Designing a nanobody against a protein adenylyltransferase

The target is a protein adenylyltransferase from Methanomicrobiaceae: MKQVDPTKAILTKEEVISILKKEMPYLKEHFNVSEIALFGSYARDEADIKSDIDILVTYSKTPGMISFMKLENYLTDLFGVKVDLVLKNALRPNIGKSVLNEAMYA

The starting nanobody, numbered sequentially along its chain, is: QVQLQESGGGLVQAGGSLRLSCAASGTTFIAKYMGWYRQAPGKERELVAGIVVRGTTIYADSVKSRFTISRDNAKNTVYLQMNSLKPEDTAVYYCAARLRTGRGSAYWGQGTQVTVSS

Structure prediction before any mutation:
Amino acid sequence: MKQVDPTKAILTKEEVISILKKEMPYLKEHFNVSEIALFGSYARDEADIKSDIDILVTYSKTPGMISFMKLENYLTDLFGVKVDLVLKNALRPNIGKSVLNEAMYA
Amino acid sequence: QVQLQESGGGLVQAGGSLRLSCAASGTTFIAKYMGWYRQAPGKERELVAGIVVRGTTIYADSVKSRFTISRDNAKNTVYLQMNSLKPEDTAVYYCAARLRTGRGSAYWGQGTQVTVSS
Repeated sequence: MKQVDPTKAILTKEEVISILKKEMPYLKEHFNVSEIALFGSYARDEADIKSDIDILVTYSKTPGMISFMKLENYLTDLFGVKVDLVLKNALRPNIGKSVLNEAMYA
Repeated sequence: QVQLQESGGGLVQAGGSLRLSCAASGTTFIAKYMGWYRQAPGKERELVAGIVVRGTTIYADSVKSRFTISRDNAKNTVYLQMNSLKPEDTAVYYCAARLRTGRGSAYWGQGTQVTVSS
């Protein structure tokens, strides 16, 4: 038996979303997350083994920088894949349109 | 070097059970994500079950309630308990893992055959 295509990401967008859905109670309680979504190459089914997971987040309470970094690190450790965390409220209207259109909410 | 070694496959009658194991060796890191995937001839690989280091699990709908994934972090090993097996569960079962970010990449085992006869 040969290994499967080693260049494809192990986790699919559906698998990422399923894990995030199950983590939501913890994220809400410990990180004040109200919404979380996947975007970028994972959401487009274009991710390879080197791709970062792009995550869009809305907070119920505005985070400080340390809290934001802790969430990004938590999600990175959760998947074993670097997570690039983006605040939904920080998206510029015109630049952020494609992000919002492709976002998959957990 | 990192290696994933599956074991526990074989031939079983429908309704039977098997337990698969996969150990990660050649690393001091505990895997962040481990999963079981399967592929039948001529079909694409599909998720069976996955588990993160903190214990959160995911399952394919087709195996929910029949299969249970678990892990032993001290042994860097993932297990798949497969109950109420059906002929459509026949496939090569692969273990997959992500060990860490940065230098970590996807690791796949060589696969173990599971054959369920009617």

All structures here are predictions, and every change in binding is a computer model's assessment of them rather than a measurement.

We begin by substituting A96F and Y107L in the nanobody's CDR3, and predicted binding is greatly reduced. Ala96 originally rests against the target's Ile10, which Tyr107 only grazes. The variant cannot be placed reliably on the target. Phenylalanine may be too large for the space at 96, but the round cannot separate the two substitutions. The starting design remains the template, the best design so far.

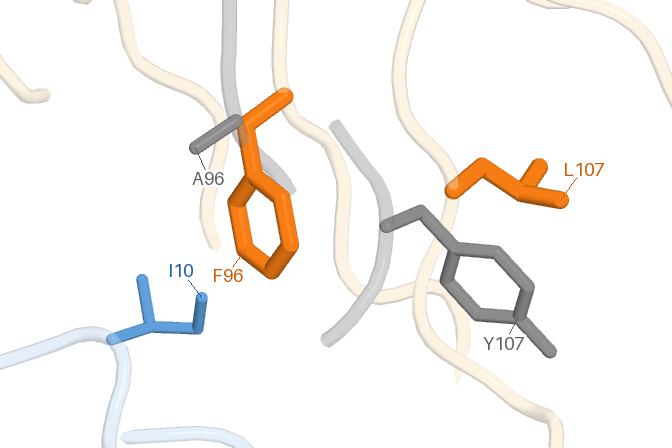
A96F and Y107L near target Ile10, with old side chains gray, new ones orange and target residues blue. Here and below, any dashes link polar atoms that lie close in one sampled model; the text goes by what most predictions agree on, which may be fewer bonds.

Next, A106V in CDR3 gives a poorer predicted binder. Valine keeps alanine's contact with target Ile10 and also reaches Ile49. However, the nanobody's Tyr37 loses its hydrogen bond to target Glu15, and its Val52 and Ala96 lose packing. The branched side chain may push the surrounding interface out of register.

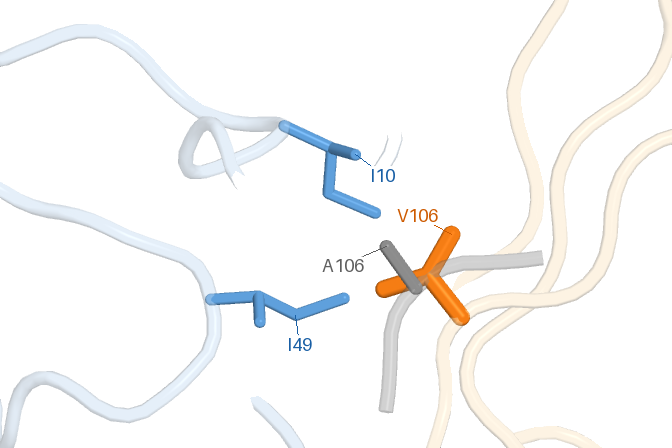
A106V with target Ile10 and Ile49.

With T101A, also in CDR3, predicted binding is improved. Threonine makes no lasting contact, whereas alanine sits against target Val81, and the nanobody's Arg98 now packs against target Gly80. A smaller side chain plausibly lets the two loops draw closer. This design becomes the template.

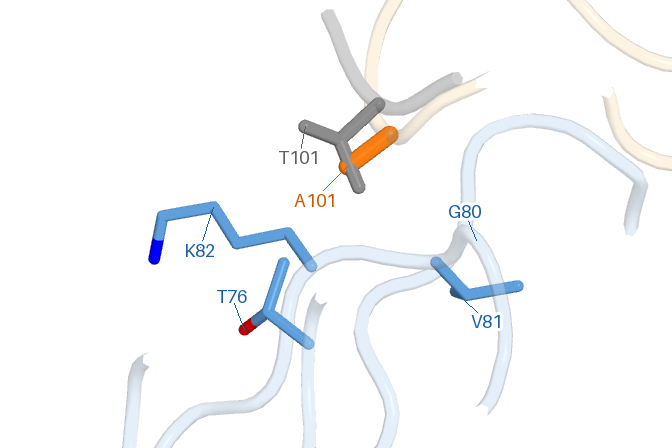
T101A with target Thr76, Gly80, Val81 and Lys82.

The predicted effect of V52Y in CDR2 is strongly negative. Valine lies against the target's Ile19 and Leu78, hydrophobic residues from two helices. With tyrosine, no dependable binding arrangement emerges, suggesting that this spot suits a compact side chain and cannot hold a ring.

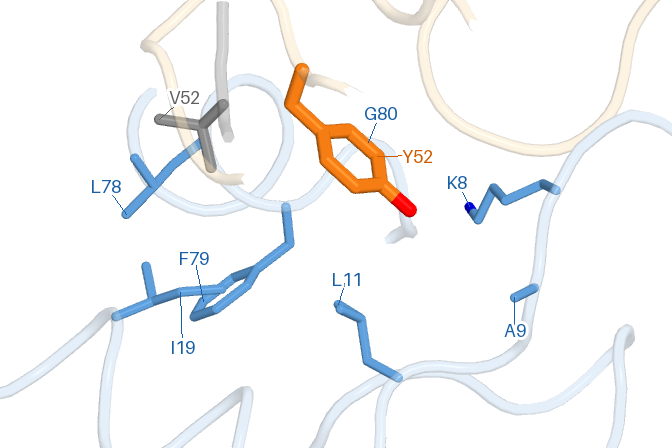
V52Y with target residues including Ile19, Leu78 and Phe79.

Combining Y33E in CDR1 with R54S in CDR2 gives a much poorer predicted binder. In the template, Tyr33 covers target Ile10, Leu11 and Ile19, and Arg54 lies against target Tyr74. The variant's position on the target is uncertain. Putting a charge on a hydrophobic patch could be costly, as could shortening residue 54, and either or both may be responsible.

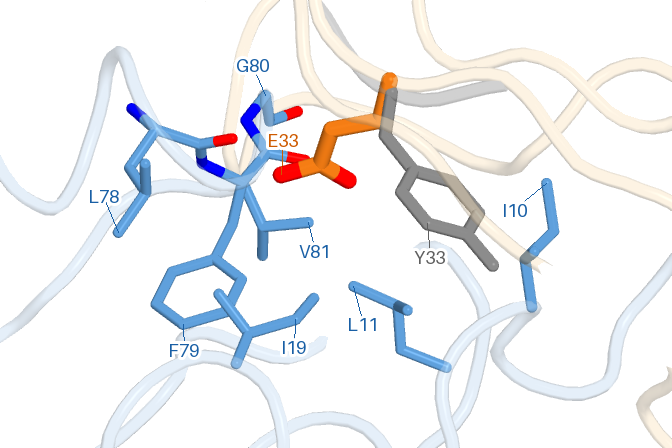
Y33E, with the variant laid onto the earlier design's pose, near target Ile10, Leu11 and Ile19.

The following round pairs R98L with L99I in CDR3, and predicted binding is improved. Arg98 packs against target Ile10, Gly80 and Val81 and hydrogen-bonds to the backbone of Ile49 and Gly80. Leucine gives up those bonds, keeps the packing and adds target Leu11. Residue 99 has no persistent contact before or after. An uncharged residue may suit the largely nonpolar surroundings of 98, though neither substitution is tested alone. Both join Ala101 in the template.

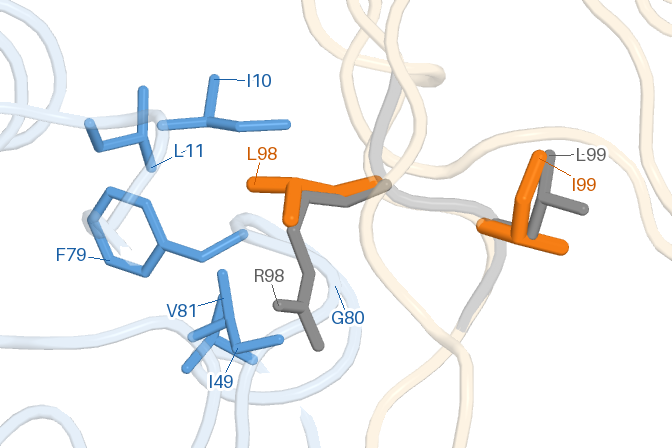
R98L and L99I with target residues including Ile10, Leu11, Gly80 and Val81.

Predicted binding is reduced when K32N in CDR1 accompanies R100G in CDR3. Lysine packs against target Asp77 and Gly80; asparagine keeps Gly80 and hydrogen-bonds to the Asp77 backbone. Residue 100 only brushes Gly80 in either form. Meanwhile, the nanobody's Ala101 shifts toward target Thr76, losing Val81 and a backbone-to-backbone hydrogen bond with Gly80. Losing the positive charge near Asp77, or loosening CDR3 with glycine, could explain the result.

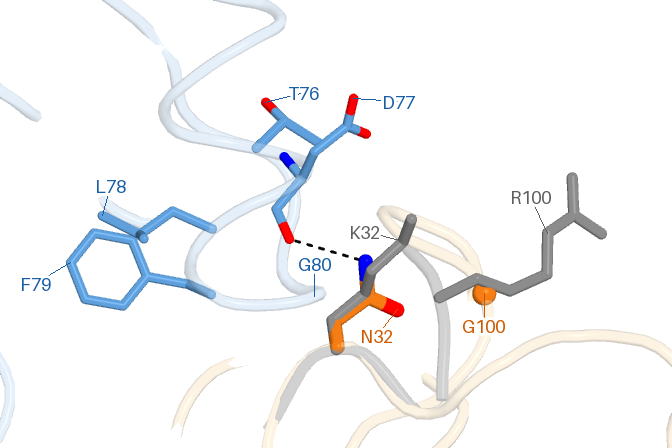
K32N and R100G with target residues Thr76 through Gly80.

R54Y in CDR2 together with S105Y in CDR3 has a negative predicted effect. Arg54 packs against target Tyr26 and Tyr74 and hydrogen-bonds to the latter. Tyrosine keeps the Tyr74 packing and adds Asp77 and Leu78, but loses Tyr26 and the bond. At 105, serine's faint contact with target Gly80 disappears. The nanobody's Lys32 gains a salt bridge to target Asp77, while its Ala101 loses the backbone bond to Gly80. The lost hydrogen bonds may outweigh the gains.

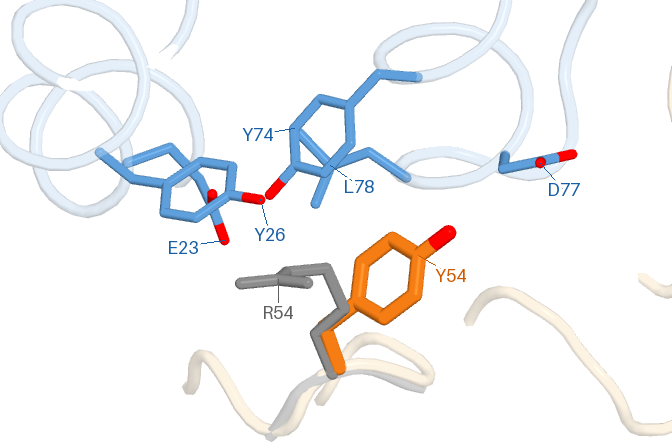
R54Y with target residues including Tyr26, Tyr74, Asp77 and Leu78.

F29D in CDR1 leaves predicted binding essentially unchanged. Neither phenylalanine nor aspartate maintains contact with the target, which probably explains why so large a chemical change matters so little. The template keeps Phe29.

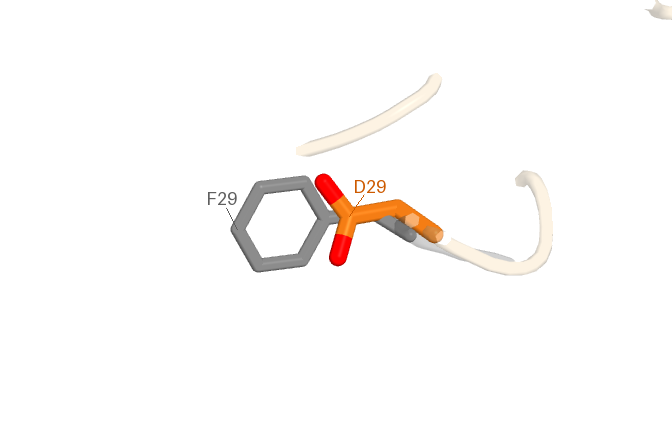
F29D, with no target residue close enough to be drawn.

The predicted effect of V53N in CDR2 is about neutral. Neither residue engages the target steadily, although both neighbors in the nanobody chain do. A salt bridge appears between the nanobody's Lys32 and target Asp77 without evident benefit, and the template keeps Val53.

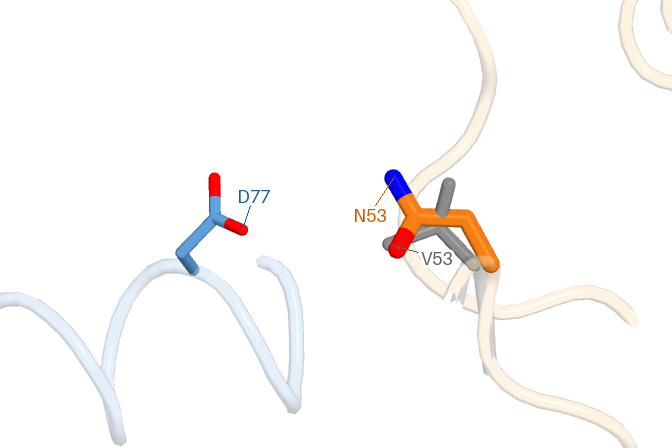
V53N near target Asp77.

R54F on its own yields a poorer predicted binder. Like tyrosine at this CDR2 position, phenylalanine lies against target Tyr74, Asp77 and Leu78, giving up arginine's contact with Tyr26 and its hydrogen bond to Tyr74. This single substitution suggests that aromatic packing cannot replace what the long, charged side chain provides.

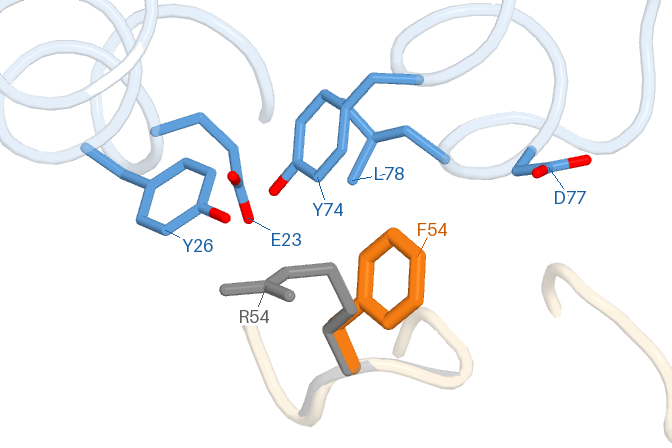
R54F with target residues including Tyr26, Tyr74, Asp77 and Leu78.

With Y33F in CDR1, predicted binding is reduced. Only a hydroxyl is removed, and both rings pack against target Leu11 and Ile19. Elsewhere in the nanobody, Tyr37 regains a hydrogen bond to the backbone of target Ile10, while Arg54 loses its bond to Tyr74. The contacts at 33 itself do not explain the preference for tyrosine.

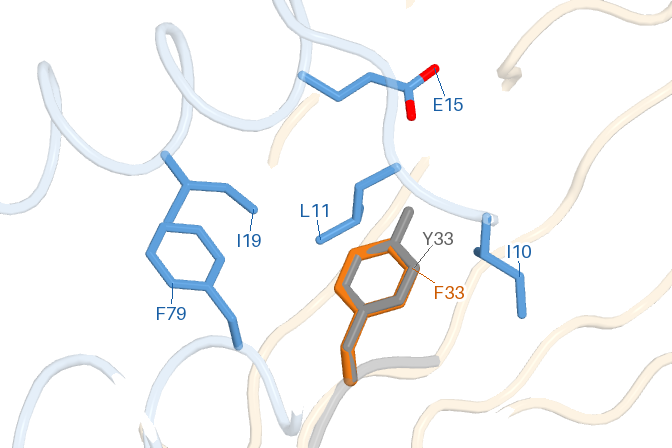
Y33F with target residues including Ile10, Leu11 and Ile19.

R54N in CDR2 has a strongly negative predicted effect. Asparagine hydrogen-bonds to target Glu23, but arginine's contacts with Tyr26 and Tyr74 are gone. In CDR3, Leu98 also loses target Gly80, and Ala101 loses Lys82. Polarity alone seems insufficient at 54, where reaching Tyr74 appears to matter.

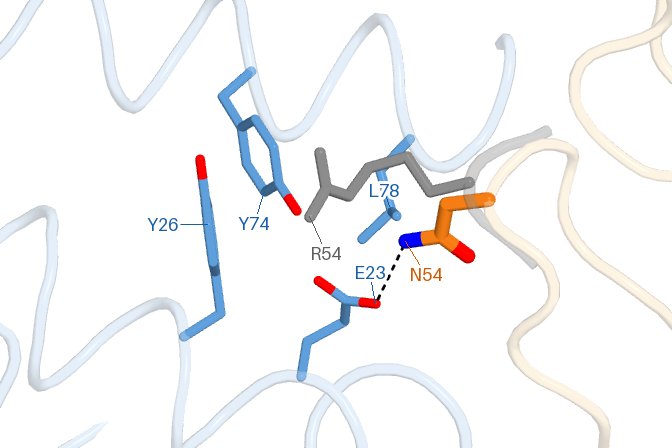
R54N with target Glu23, Tyr26, Tyr74 and Leu78.

K32Y in CDR1 makes a much poorer predicted binder. Tyrosine touches target Asp77 and Gly80 just as lysine does, but the nanobody's Ala101 loses its backbone bond to Gly80 and its packing against Val81 and Lys82. As in the round containing K32N, replacing lysine coincides with a displaced Ala101, so Lys32 may help CDR3 seat against this target loop.

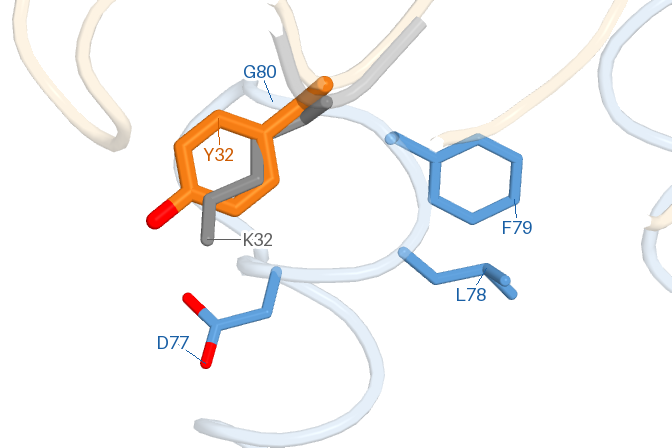
K32Y with target Asp77, Leu78, Phe79 and Gly80.

With L98N in CDR3, predicted binding is improved. Asparagine gives up leucine's contacts with target Ile10 and Leu11, keeps Gly80 and Val81, and hydrogen-bonds to the backbone of Phe79. Arginine also bonded to the target backbone, so the advantage may lie in doing so with a short, uncharged side chain. Asn98 enters the template.

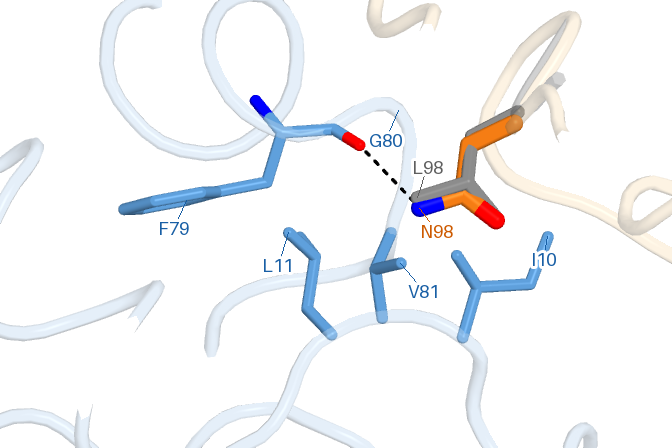
L98N with target Ile10, Leu11, Phe79, Gly80 and Val81.

For R54V in CDR2 combined with A106F in CDR3, the predicted effect is strongly negative. Valine loses arginine's hydrogen bond to target Tyr74 and only skims Glu23, Tyr74 and Leu78. Phenylalanine trades alanine's contact with target Ile10 for Ala9, Ile49 and Val81. Both positions have responded poorly to single substitutions, so both may contribute.

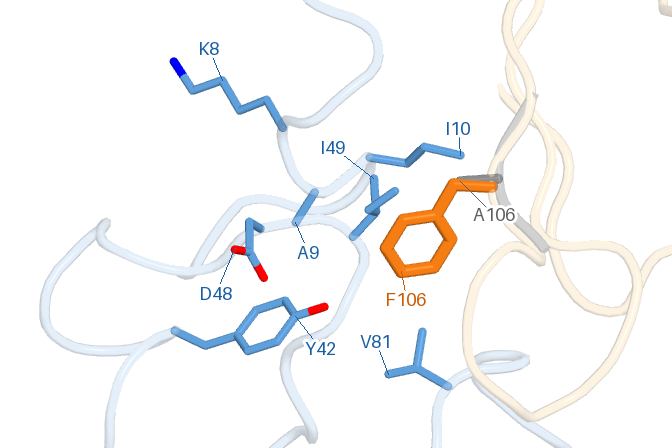
A106F with target residues including Ala9, Ile10, Ile49 and Val81.

A96L in CDR3 greatly reduces predicted binding. Alanine touches target Ile10, yet the larger leucine holds no stable contact. The nanobody's Tyr33 and Tyr37 also lose their packing against Ile10, and its Ala101 loses the backbone bond to Gly80. In keeping with the round containing A96F, extra bulk here appears to crowd Ile10 out of its place.

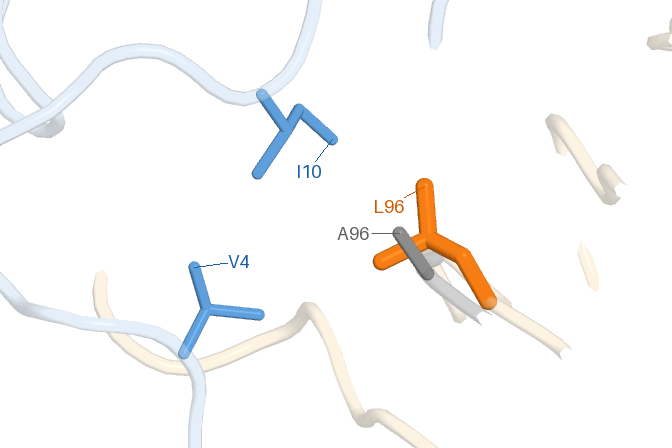
A96L with target Val4 and Ile10.

The best design overall carries R98N, L99I and T101A, all in CDR3. It is a far better predicted binder than the starting nanobody, and its interface is modeled with confidence.

Its sequence is: QVQLQESGGGLVQAGGSLRLSCAASGTTFIAKYMGWYRQAPGKERELVAGIVVRGTTIYADSVKSRFTISRDNAKNTVYLQMNSLKPEDTAVYYCAANIRAGRGSAYWGQGTQVTVSS

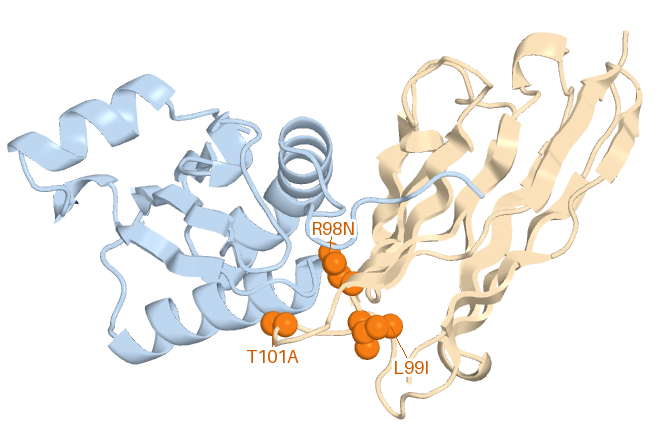
The final complex, with the target pale blue, the nanobody pale orange and side chains that differ from the start as orange spheres.

What does this target want from a binder? Around its Ile10, the predictions favor small side chains, alanine at nanobody positions 96 and 106, alongside Tyr33 and the framework residues Tyr37 and Trp108. At the target's Ile19 and Leu78, they favor the compact, hydrophobic Val52. The nanobody's Tyr37, Leu47, Thr56, Thr57 and Ile58 also contact the target helix running through Glu15 to Glu23, but are never varied, so their preferences remain untested.

Along the target's Phe79 to Lys82, the predictions favor a close approach with hydrogen bonds to the backbone, supplied by a short, neutral Asn98 and a small Ala101. Nearby, they favor the nanobody's long, positive side chains: Lys32 beside target Asp77, and Arg54 packing against and bonding to target Tyr74. Nanobody positions 29 and 53 tolerate the substitutions tried.

The changes to avoid, according to these predictions, are added bulk at nanobody positions 52, 96 and 106, replacement of Lys32, Tyr33 or Arg54, and anything that pulls Ala101 away from the target's Gly80.